The target is a DUF1643 domain-containing protein from Flavobacteriaceae, and the sequence used here may represent only one domain of it. The site comprises a helical face, the end of a second helix and the loops that follow each. The binder is a nanobody (VHH) of 113 residues.

Target sequence: MSNEWIYKTNKDNTARYTLGKQGKRNLICIGINPHYAEPNNLDHTLKRVRNISKNNGYDGWLMLNLYPQRGRYAVNVIPSLQKQIISDNIYFIKEALTLNSYKDVWAAWGGDITEHKYFKYCLEEIYKVLNDDYNWMNYGDLAYKDTHPRHPSRTPDSLTFKKFDIAYYLKEIL

Starting design: QVQLQESGGGLVQAGGSLRLSCAASGNISSFNHLGWYRQAPGKEREFVAAIFKDGLTFYADSVKGRFTISRDNAKNTVYLQMNSLKPEDTAVYYCASSNLAYWGQGTQVTVSS

Predicted starting complex, target first:
């Protein structure tokens, strides 16, 4: 029962809401949207999230995403279905927060957040859940002229976490 | 600094009901969510129920349909209505805040067969 996986998908596995490992000191990482990773079959990004978490003193980690649909980019759907997809993501994020203690949040969605307007909406909805009660961080320097937090697949292993001003980011950058 | 205080525990026969209260020292509307957790002798603490600021609720599978979490912002209080109690519900029940940083002292619930 130690090292228990955290894993939630929809019925047909076209969406992943959570993937992680339970620990005593846990790190949340927020990417853009999930790829193929699942328990016992991590992709490159999730292997980096696990290793960076371990190297920084976390024995547990939780990968979340702005948008829950698997694949590199957003799925084209009608607006009402897209709102439901986002609402489901928030539901499972809230559920995860009831089961384990989390304090530190690693912003990791990259510059791709600007590719669709709905990514900003997704982040706003996540911020309503987490807000400033959590310690927001980014790994290394911000990308693209100090604007966006870097994605884990685009960083070396030797960086340090720095404070990320989520309120400023939402108000002034996006 | 937040302080949480549970009350309403006691001894009840199987099939009975109890209502637990969790009083907060601050405005409960400032918490993102509050939850109930329980620990039986010799077991790990486990999730029971939670209520979020927007009214969304979550329940452990073992209590769904029997327990109801609610809150009253005017009284700064979160409630756990426990119906159809079973001996397996015997535990110390704790109230905890967002991120599980603040915990109450707990209230004993004992369900006799």
């Amino acid at each position: 029962m130690s090292n228990e996986w955290i894993y939630k998908t929809n019925k047909d596995n076209t969406a992943r809401y959570t993937l992680g490992k339970q620990g005593k000191r846990n790190l949340i990482c927020i990417g853009i949207n999930p790829h193929y990773a699942e328990p016992n079959n991590l992709d490159h990004t999730l292997k980096r999230v696990r290793n960076i978490s371990k190297n920084n003193g976390y024995d547990g980690w939780l990968m979340l995403n702005l948008y829950p649909q698997r694949g590199r980019y957003a799925v084209n759907v009608i607006p009402s279905l897209q709102k439901q997809i986002i609402s489901d993501n928030i539901y499972f994020i809230k559920e995860a927060l009831t089961l384990n203690s989390y304090k530190d949040v690693w912003a990791a969605w990259g510059g791709d957040i600007t590719e669709h307007k709905y990514f900003k909406y997704c982040l706003e909805e996540i911020y309503k859940v987490l807000n400033d009660d959590y310690n927001w961080m980014n790994y290394g320097d911000l990308a693209y002229k100090d604007t966006h937090p870097r994605h884990p697949s685009r960083t070396p292993d030797s960086l340090t976490f720095k404070k990320f001003d989520i309120a400023y980011y939402l108000k002034e950058i996006l | 600094q937040v302080q949480l205080q549970e009350s309403g525990g006691g001894l009840v026969q199987a099939g009975g009901s109890l209502r637990l209260s969790c009083a907060a020292s601050g405005n409960i509307s400032s918490f993102n969510h509050l939850g109930w957790y329980r620990q039986a002798p010799g077991k790990e603490r486990e999730f029971v129920a939670a209520i979020f600021k927007d009214g969304l609720t979550f329940y452990a599978d073992s209590v769904k349909g029997r327990f109801t979490i609610s809150r009253d912002n005017a009284k700064n209080t979160v409630y756990l209505q426990m119906n159809s109690l079973k001996p397996e519900d015997t535990a110390v029940y704790y109230c905890a805040s967002s991120n599980l940083a603040y915990w109450g002292q707990g209230t004993q619930v004992t369900v006799s067969s």

Residues are numbered sequentially along each chain, not by an antibody scheme. All structures and binding outcomes described here are computed predictions rather than measurements.

Initially, the nanobody's CDR2 and nearby framework cover the helix carrying target Y91, K94, E95, T98 and L99. CDR1 reaches target V129, and CDR3 meets target S101. Each step mutates the binder and is compared with the reference, the best design up to that point.

## Step 1: F58L

F58, in CDR2, lies against target Y91, K94 and E95. As a result of F58L, predicted affinity decreases. Leucine reaches the same residues, but binder N32 and A50 lose nonpolar contacts, and binder L56 shifts from target Y91 to K94. The smaller side chain may support the surrounding interface less well in this design.

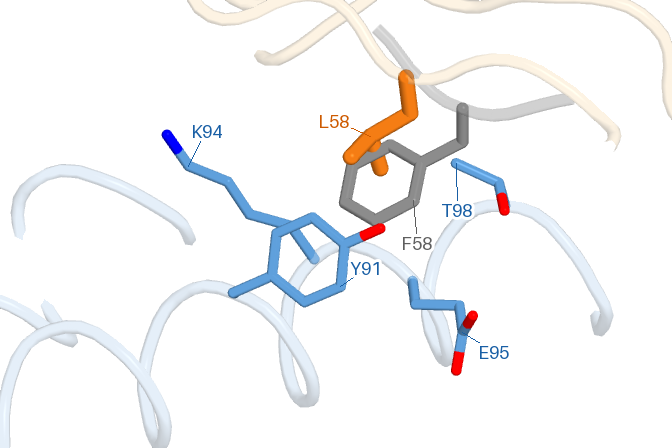
F58L beside target Y91, K94, E95 and T98, with the old side chain gray, the new one orange and target residues blue. Each close-up shows one of several predicted models, with close polar atoms joined by dashes; the description keeps to bonds found in a majority of the models.

## Step 2: N99T

The backbone of N99, in CDR3, hydrogen-bonds to target S101. Carrying N99T, the binder is probably no different in predicted affinity from the reference. Threonine keeps that bond and adds contact with target K103 and Y134, apparently to little benefit here. The mutation is not retained.

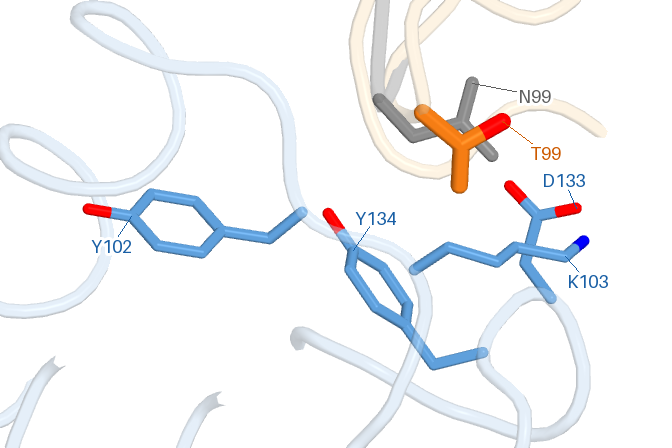
N99T with target Y102, K103, D133 and Y134.

## Step 3: D54Y

D54, in CDR2, forms a salt bridge with target K94. The D54Y variant is predicted to bind far less avidly than the reference. Tyrosine only grazes target N131, while binder N32 and L56 lose nonpolar contacts with target V129 and Y91, respectively. Removing the lysine's charge partner and adding bulk probably unsettle the pose.

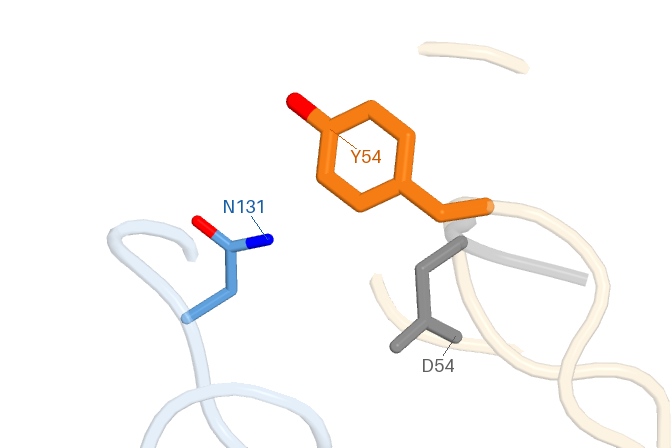
D54Y near target N131, with the old binder superposed on the new pose.

## Step 4: L100E

L100, in CDR3, rests against target S101. With L100E in place, the binder plausibly binds worse, according to the prediction. Glutamate keeps the contact and hydrogen-bonds to the serine, and binder N32 gains bonds to target L130 and N131. These gains do not explain the decline, but a negative charge may be unwelcome near the carbonyl oxygens at the helix end.

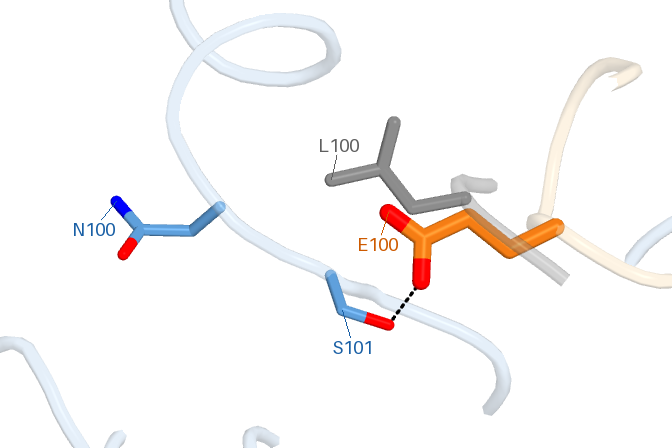
L100E with target N100 and S101.

## Step 5: F52P

F52, in CDR2, covers target K94 and T98. As a result of F52P, predicted affinity falls steeply. No reliable arrangement of the complex emerges, so new contacts cannot be assigned. Proline removes the aromatic surface and constrains the backbone, and either effect could be responsible.

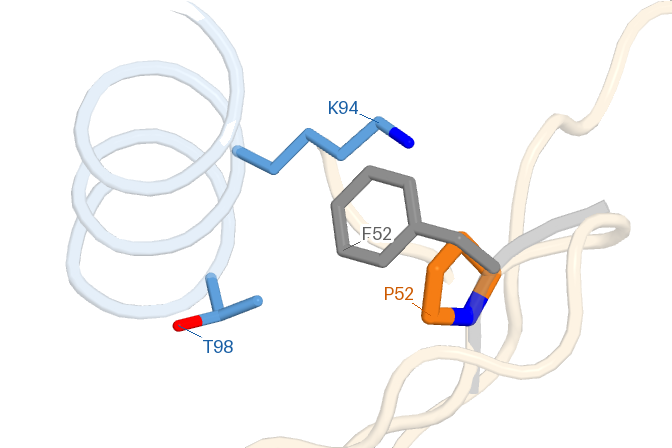
F52P with target K94 and T98.

## Step 6: F58K

F58K replaces the ring lying against target Y91, K94 and E95 with a flexible, charged chain. Carrying it, the binder is expected to be much weaker than the reference. Its placement on the target is again uncertain. Although lysine could in principle pair with target E95, it would also bring positive charge close to target K94 and offer less nonpolar surface.

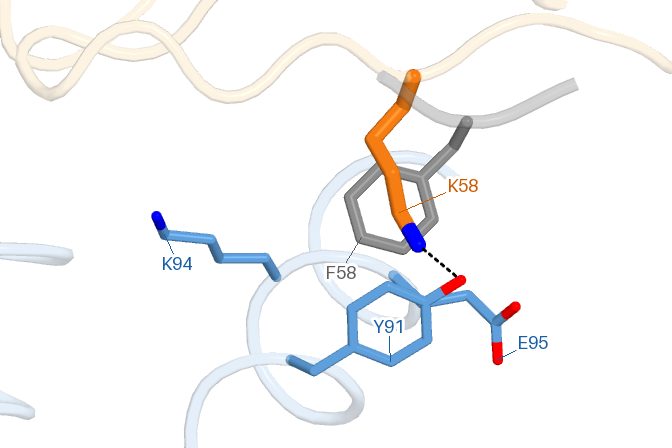
F58K with target Y91, K94 and E95.

## Step 7: H33F and L100R

H33, in CDR1, only brushes target L97 and T98, while binder L100 rests against target S101. The H33F/L100R variant is predicted to bind more avidly than the reference, and takes its place.

F33 now sits firmly against target L97 and T98. R100 keeps the serine contact and hydrogen-bonds to the backbone of target L97, T98 and N100, as suits a positive hydrogen-bond donor at a helix's C-terminal end. Binder N32 also gains bonds to target L130 and N131. This step cannot apportion the credit between the mutations.

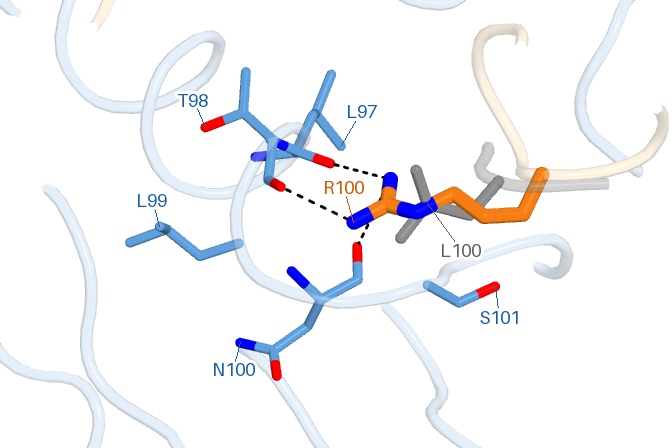
L100R with target L97, T98, L99, N100 and S101.

## Step 8: F52D

F52D puts a small acid in place of the ring covering target K94 and T98. With it in place, the binder is expected to bind far worse. Aspartate forms a salt bridge with target K94 but leaves T98, and binder N32 loses its hydrogen bonds to target V129, L130 and N131. Despite some new contacts elsewhere, an ion pair seems a poor substitute for the ring.

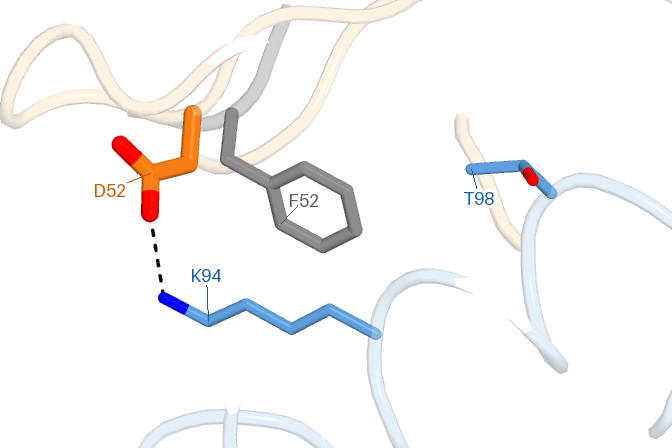
F52D with target K94 and T98.

## Step 9: N32A

N32, in CDR1, hydrogen-bonds to target N131 and to the backbone of target V129 and L130. As a result of N32A, predicted affinity increases, and this design becomes the reference. Alanine makes only glancing contact with target V129, D133 and Y134, but binder S98 gains a hydrogen bond to D133. The smaller residue may let CDR3 settle against this loop, and the asparagine's bonds may never have repaid the cost of displacing water.

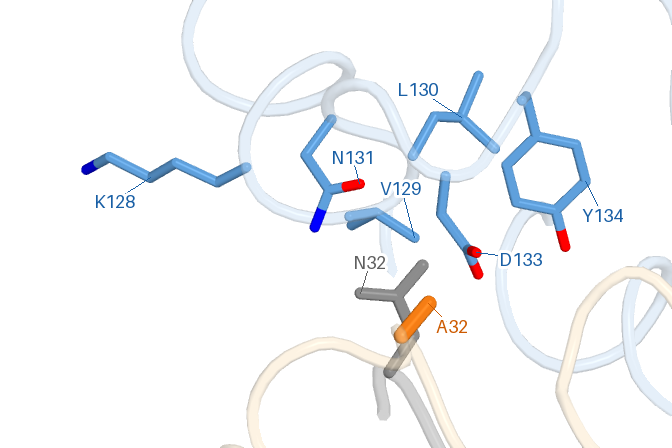
N32A with target K128, V129, L130, N131, D133 and Y134.

## Step 10: N99T

In the current reference, binder N99 hydrogen-bonds to the backbone of target D133. Carrying N99T, the binder is predicted to be stronger, and the mutation is carried forward. Threonine gives up that bond and nestles against target K103, D133 and Y134. The same mutation was neutral in step 2, which suggests that the intervening changes position CDR3 to benefit from a compact, branched side chain.

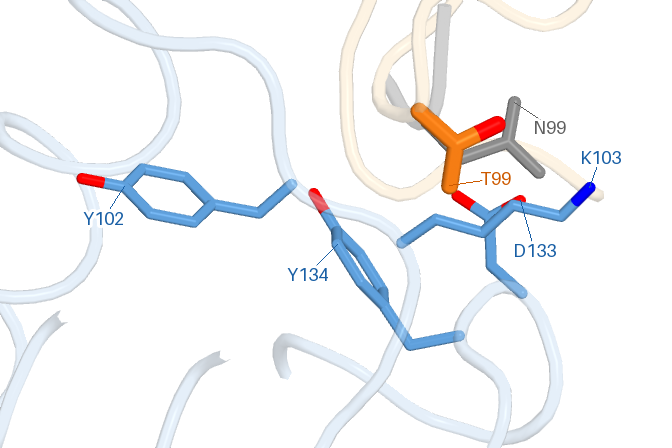
N99T among target Y102, K103, D133 and Y134.

## Step 11: F52A

Binder F52 now touches target V129 as well as K94 and T98. The F52A variant is expected to bind much less avidly than the reference. Alanine maintains no lasting contact with the target, and although nearby residues find new partners, binder L56 loses target K94 and binder S98 loses target D133. Since alanine adds neither charge nor proline's rigidity, the missing ring is the likeliest cause.

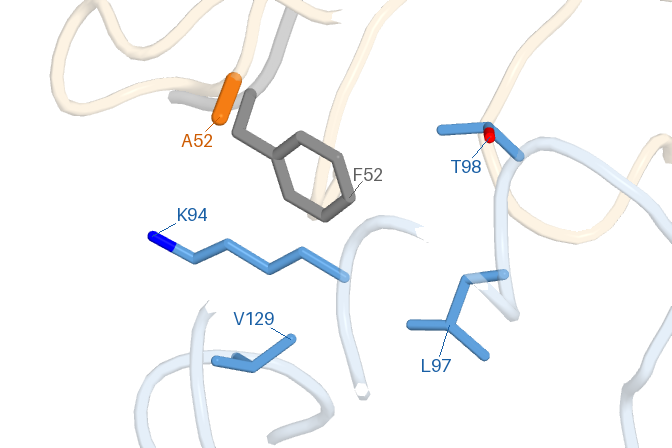
F52A with target K94, L97, T98 and V129.

## Step 12: T99N and R100K

Binder T99 contacts target K103, D133 and Y134, while binder R100 touches target S101 and bonds to the backbone of L97, T98 and N100. With T99N and R100K in place, the prediction is for poorer binding. Asparagine returns to its backbone bond with target D133, and lysine preserves arginine's contacts except the bond to target T98. Undoing step 10 could account for the decline, so the cost of lysine itself is unresolved.

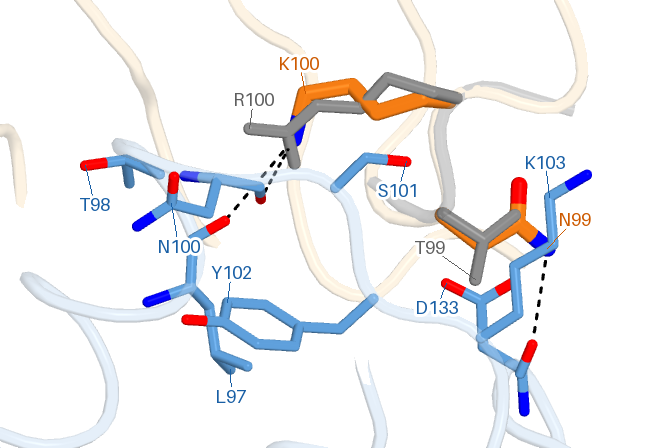
T99N and R100K with target L97, T98, N100, S101, K103 and D133.

## Step 13: F58L

Binder F58 still lies against target Y91, K94 and E95. As a result of F58L, predicted affinity roughly holds, and the reference is kept. Leucine retains these contacts, although binder A50 loses target T98. The contrast with step 1 suggests that an interface better supported elsewhere can tolerate a smaller hydrophobic residue here.

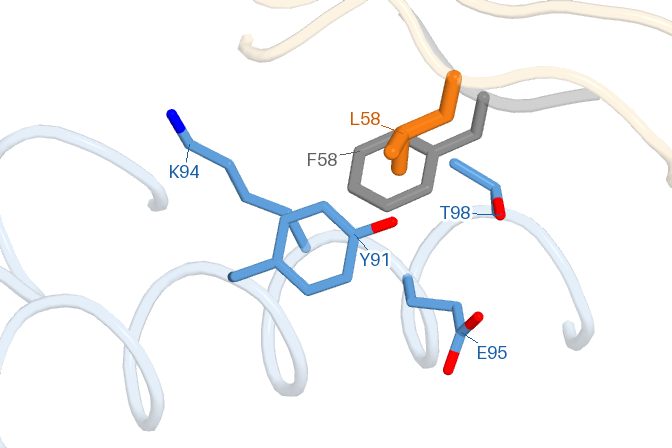
F58L with target Y91, K94, E95 and T98.

## Step 14: F52D

F52D now replaces a ring spanning target K94, T98 and V129. Carrying it, the binder is expected to be weaker than the reference. D52 pairs with target K94, but binder D54 loses its own salt bridge to that lysine, and binder L56 and S98 also lose contacts. New bonds from binder S30 and K53 apparently fail to compensate for exchanging one ion pair for another at the expense of the ring.

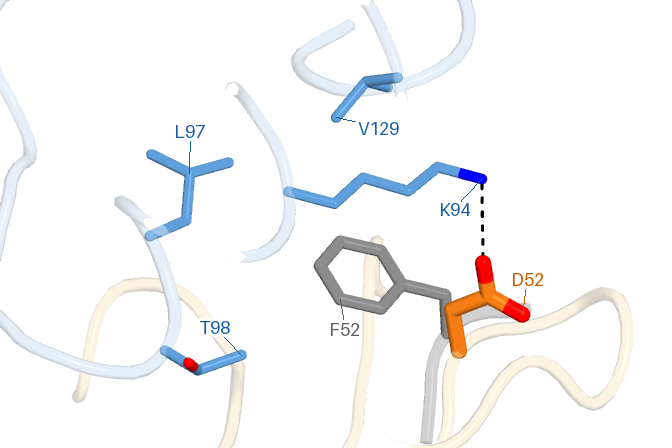
F52D with target K94, L97, T98 and V129.

## Step 15: R100V

Binder R100 touches target S101 and bonds to the backbone of target L97, T98 and N100. The R100V variant is predicted to bind less avidly than the reference. Valine keeps only the serine contact, binder F52 loses target V129, and the hydrogen bond to target D133 passes from binder S98 to T99. This single mutation supports a contribution from arginine, probably through backbone bonds that valine's side chain cannot form.

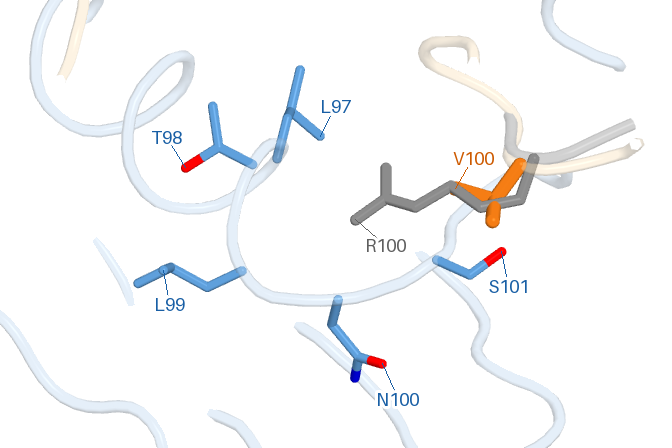
R100V with target L97, T98, L99, N100 and S101.

## Step 16: F33L

Binder F33 sits against target L97 and T98. With F33L in place, the binder is expected to bind far worse. Leucine touches the same residues, but in the binder's framework Y37 loses its bond to the backbone of target T98, and F47 loses target L99. Small gains elsewhere notwithstanding, the larger, flat ring appears necessary to seat the helix against the framework.

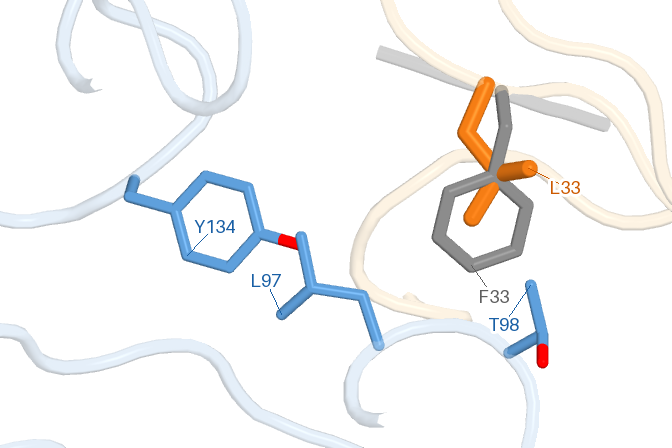
F33L with target L97, T98 and Y134.

## Step 17: T99R

Binder T99 fits against target K103, D133 and Y134. As a result of T99R, predicted affinity decreases. Arginine keeps these contacts and adds a salt bridge and hydrogen bond to target D133, along with a bond from its backbone to target S101. The contacts alone do not explain the loss, though immobilizing a long, positive side chain beside target K103 may be costly.

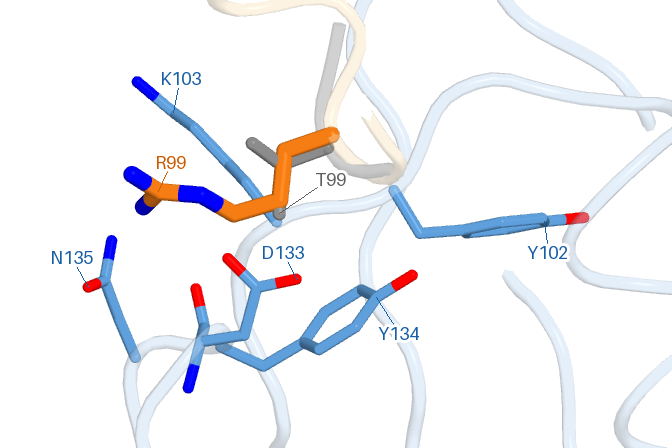
T99R with target Y102, K103, D133, Y134 and N135.

## Step 18: F58R and T99I

Binder F58 contacts target Y91, K94 and E95, and binder T99 contacts target K103, D133 and Y134. Carrying F58R and T99I, the binder is predicted to be far weaker than the reference. Isoleucine retains threonine's partners. Arginine forms a salt bridge with target E95 and a hydrogen bond to T98 but leaves Y91, while binder A50 and L56 lose their contacts with the helix. The result resembles that of F58K, making arginine a suspect, but neither mutation is isolated.

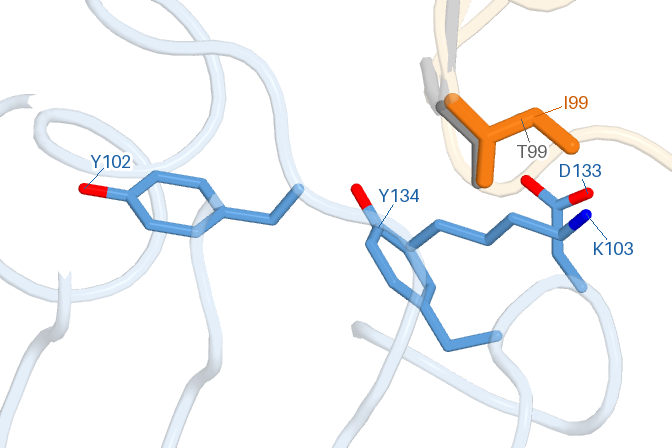
T99I with target Y102, K103, D133 and Y134.

## The final design and its interface

The best design overall is the reference established in step 10, which carries N32A, H33F, N99T and L100R. It is predicted to bind far better than the starting design, and its interface is modelled with confidence.

Final design: QVQLQESGGGLVQAGGSLRLSCAASGNISSFAFLGWYRQAPGKEREFVAAIFKDGLTFYADSVKGRFTISRDNAKNTVYLQMNSLKPEDTAVYYCASSTRAYWGQGTQVTVSS

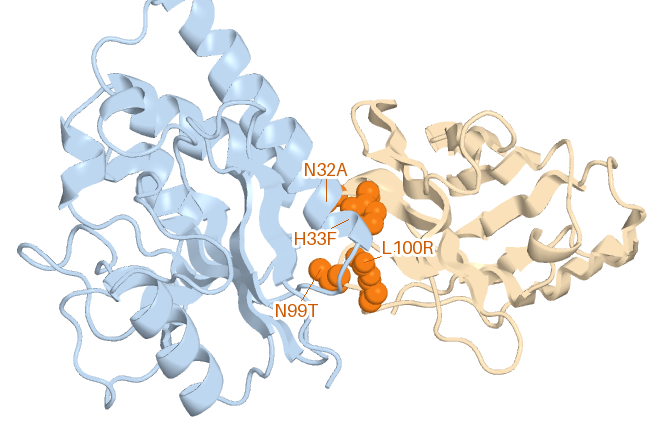
The whole final complex, with the target pale blue, the binder pale orange and side chains that differ from the start shown as orange spheres.

The predictions favor nonpolar coverage of the target helix from Y91 to L99. Phenylalanine is preferred at binder position 33, against target L97 and T98, and at position 52, across target K94, T98 and V129. Position 58 favors a hydrophobic residue, with leucine matching phenylalanine only in the improved design. Binder D54 supplies the charge partner for target K94, while Y37, F47, A50 and L56 complete the modelled interface but were never varied.

At the end of this helix, the predictions favor arginine at binder position 100, donating hydrogen bonds to the target backbone. Near target D133 and Y134 they favor compact residues, namely alanine at binder position 32 and, in its company, threonine at 99.

The changes to avoid, on this computed evidence, are removing the rings at binder positions 33 and 52, replacing D54 with a bulky neutral residue, placing positive charge at 58 or 99, and using glutamate or valine at 100. Added hydrogen bonds and salt bridges repeatedly accompany weaker predicted binding, so the predictions favor preserving a close fit to the helix over accumulating polar contacts.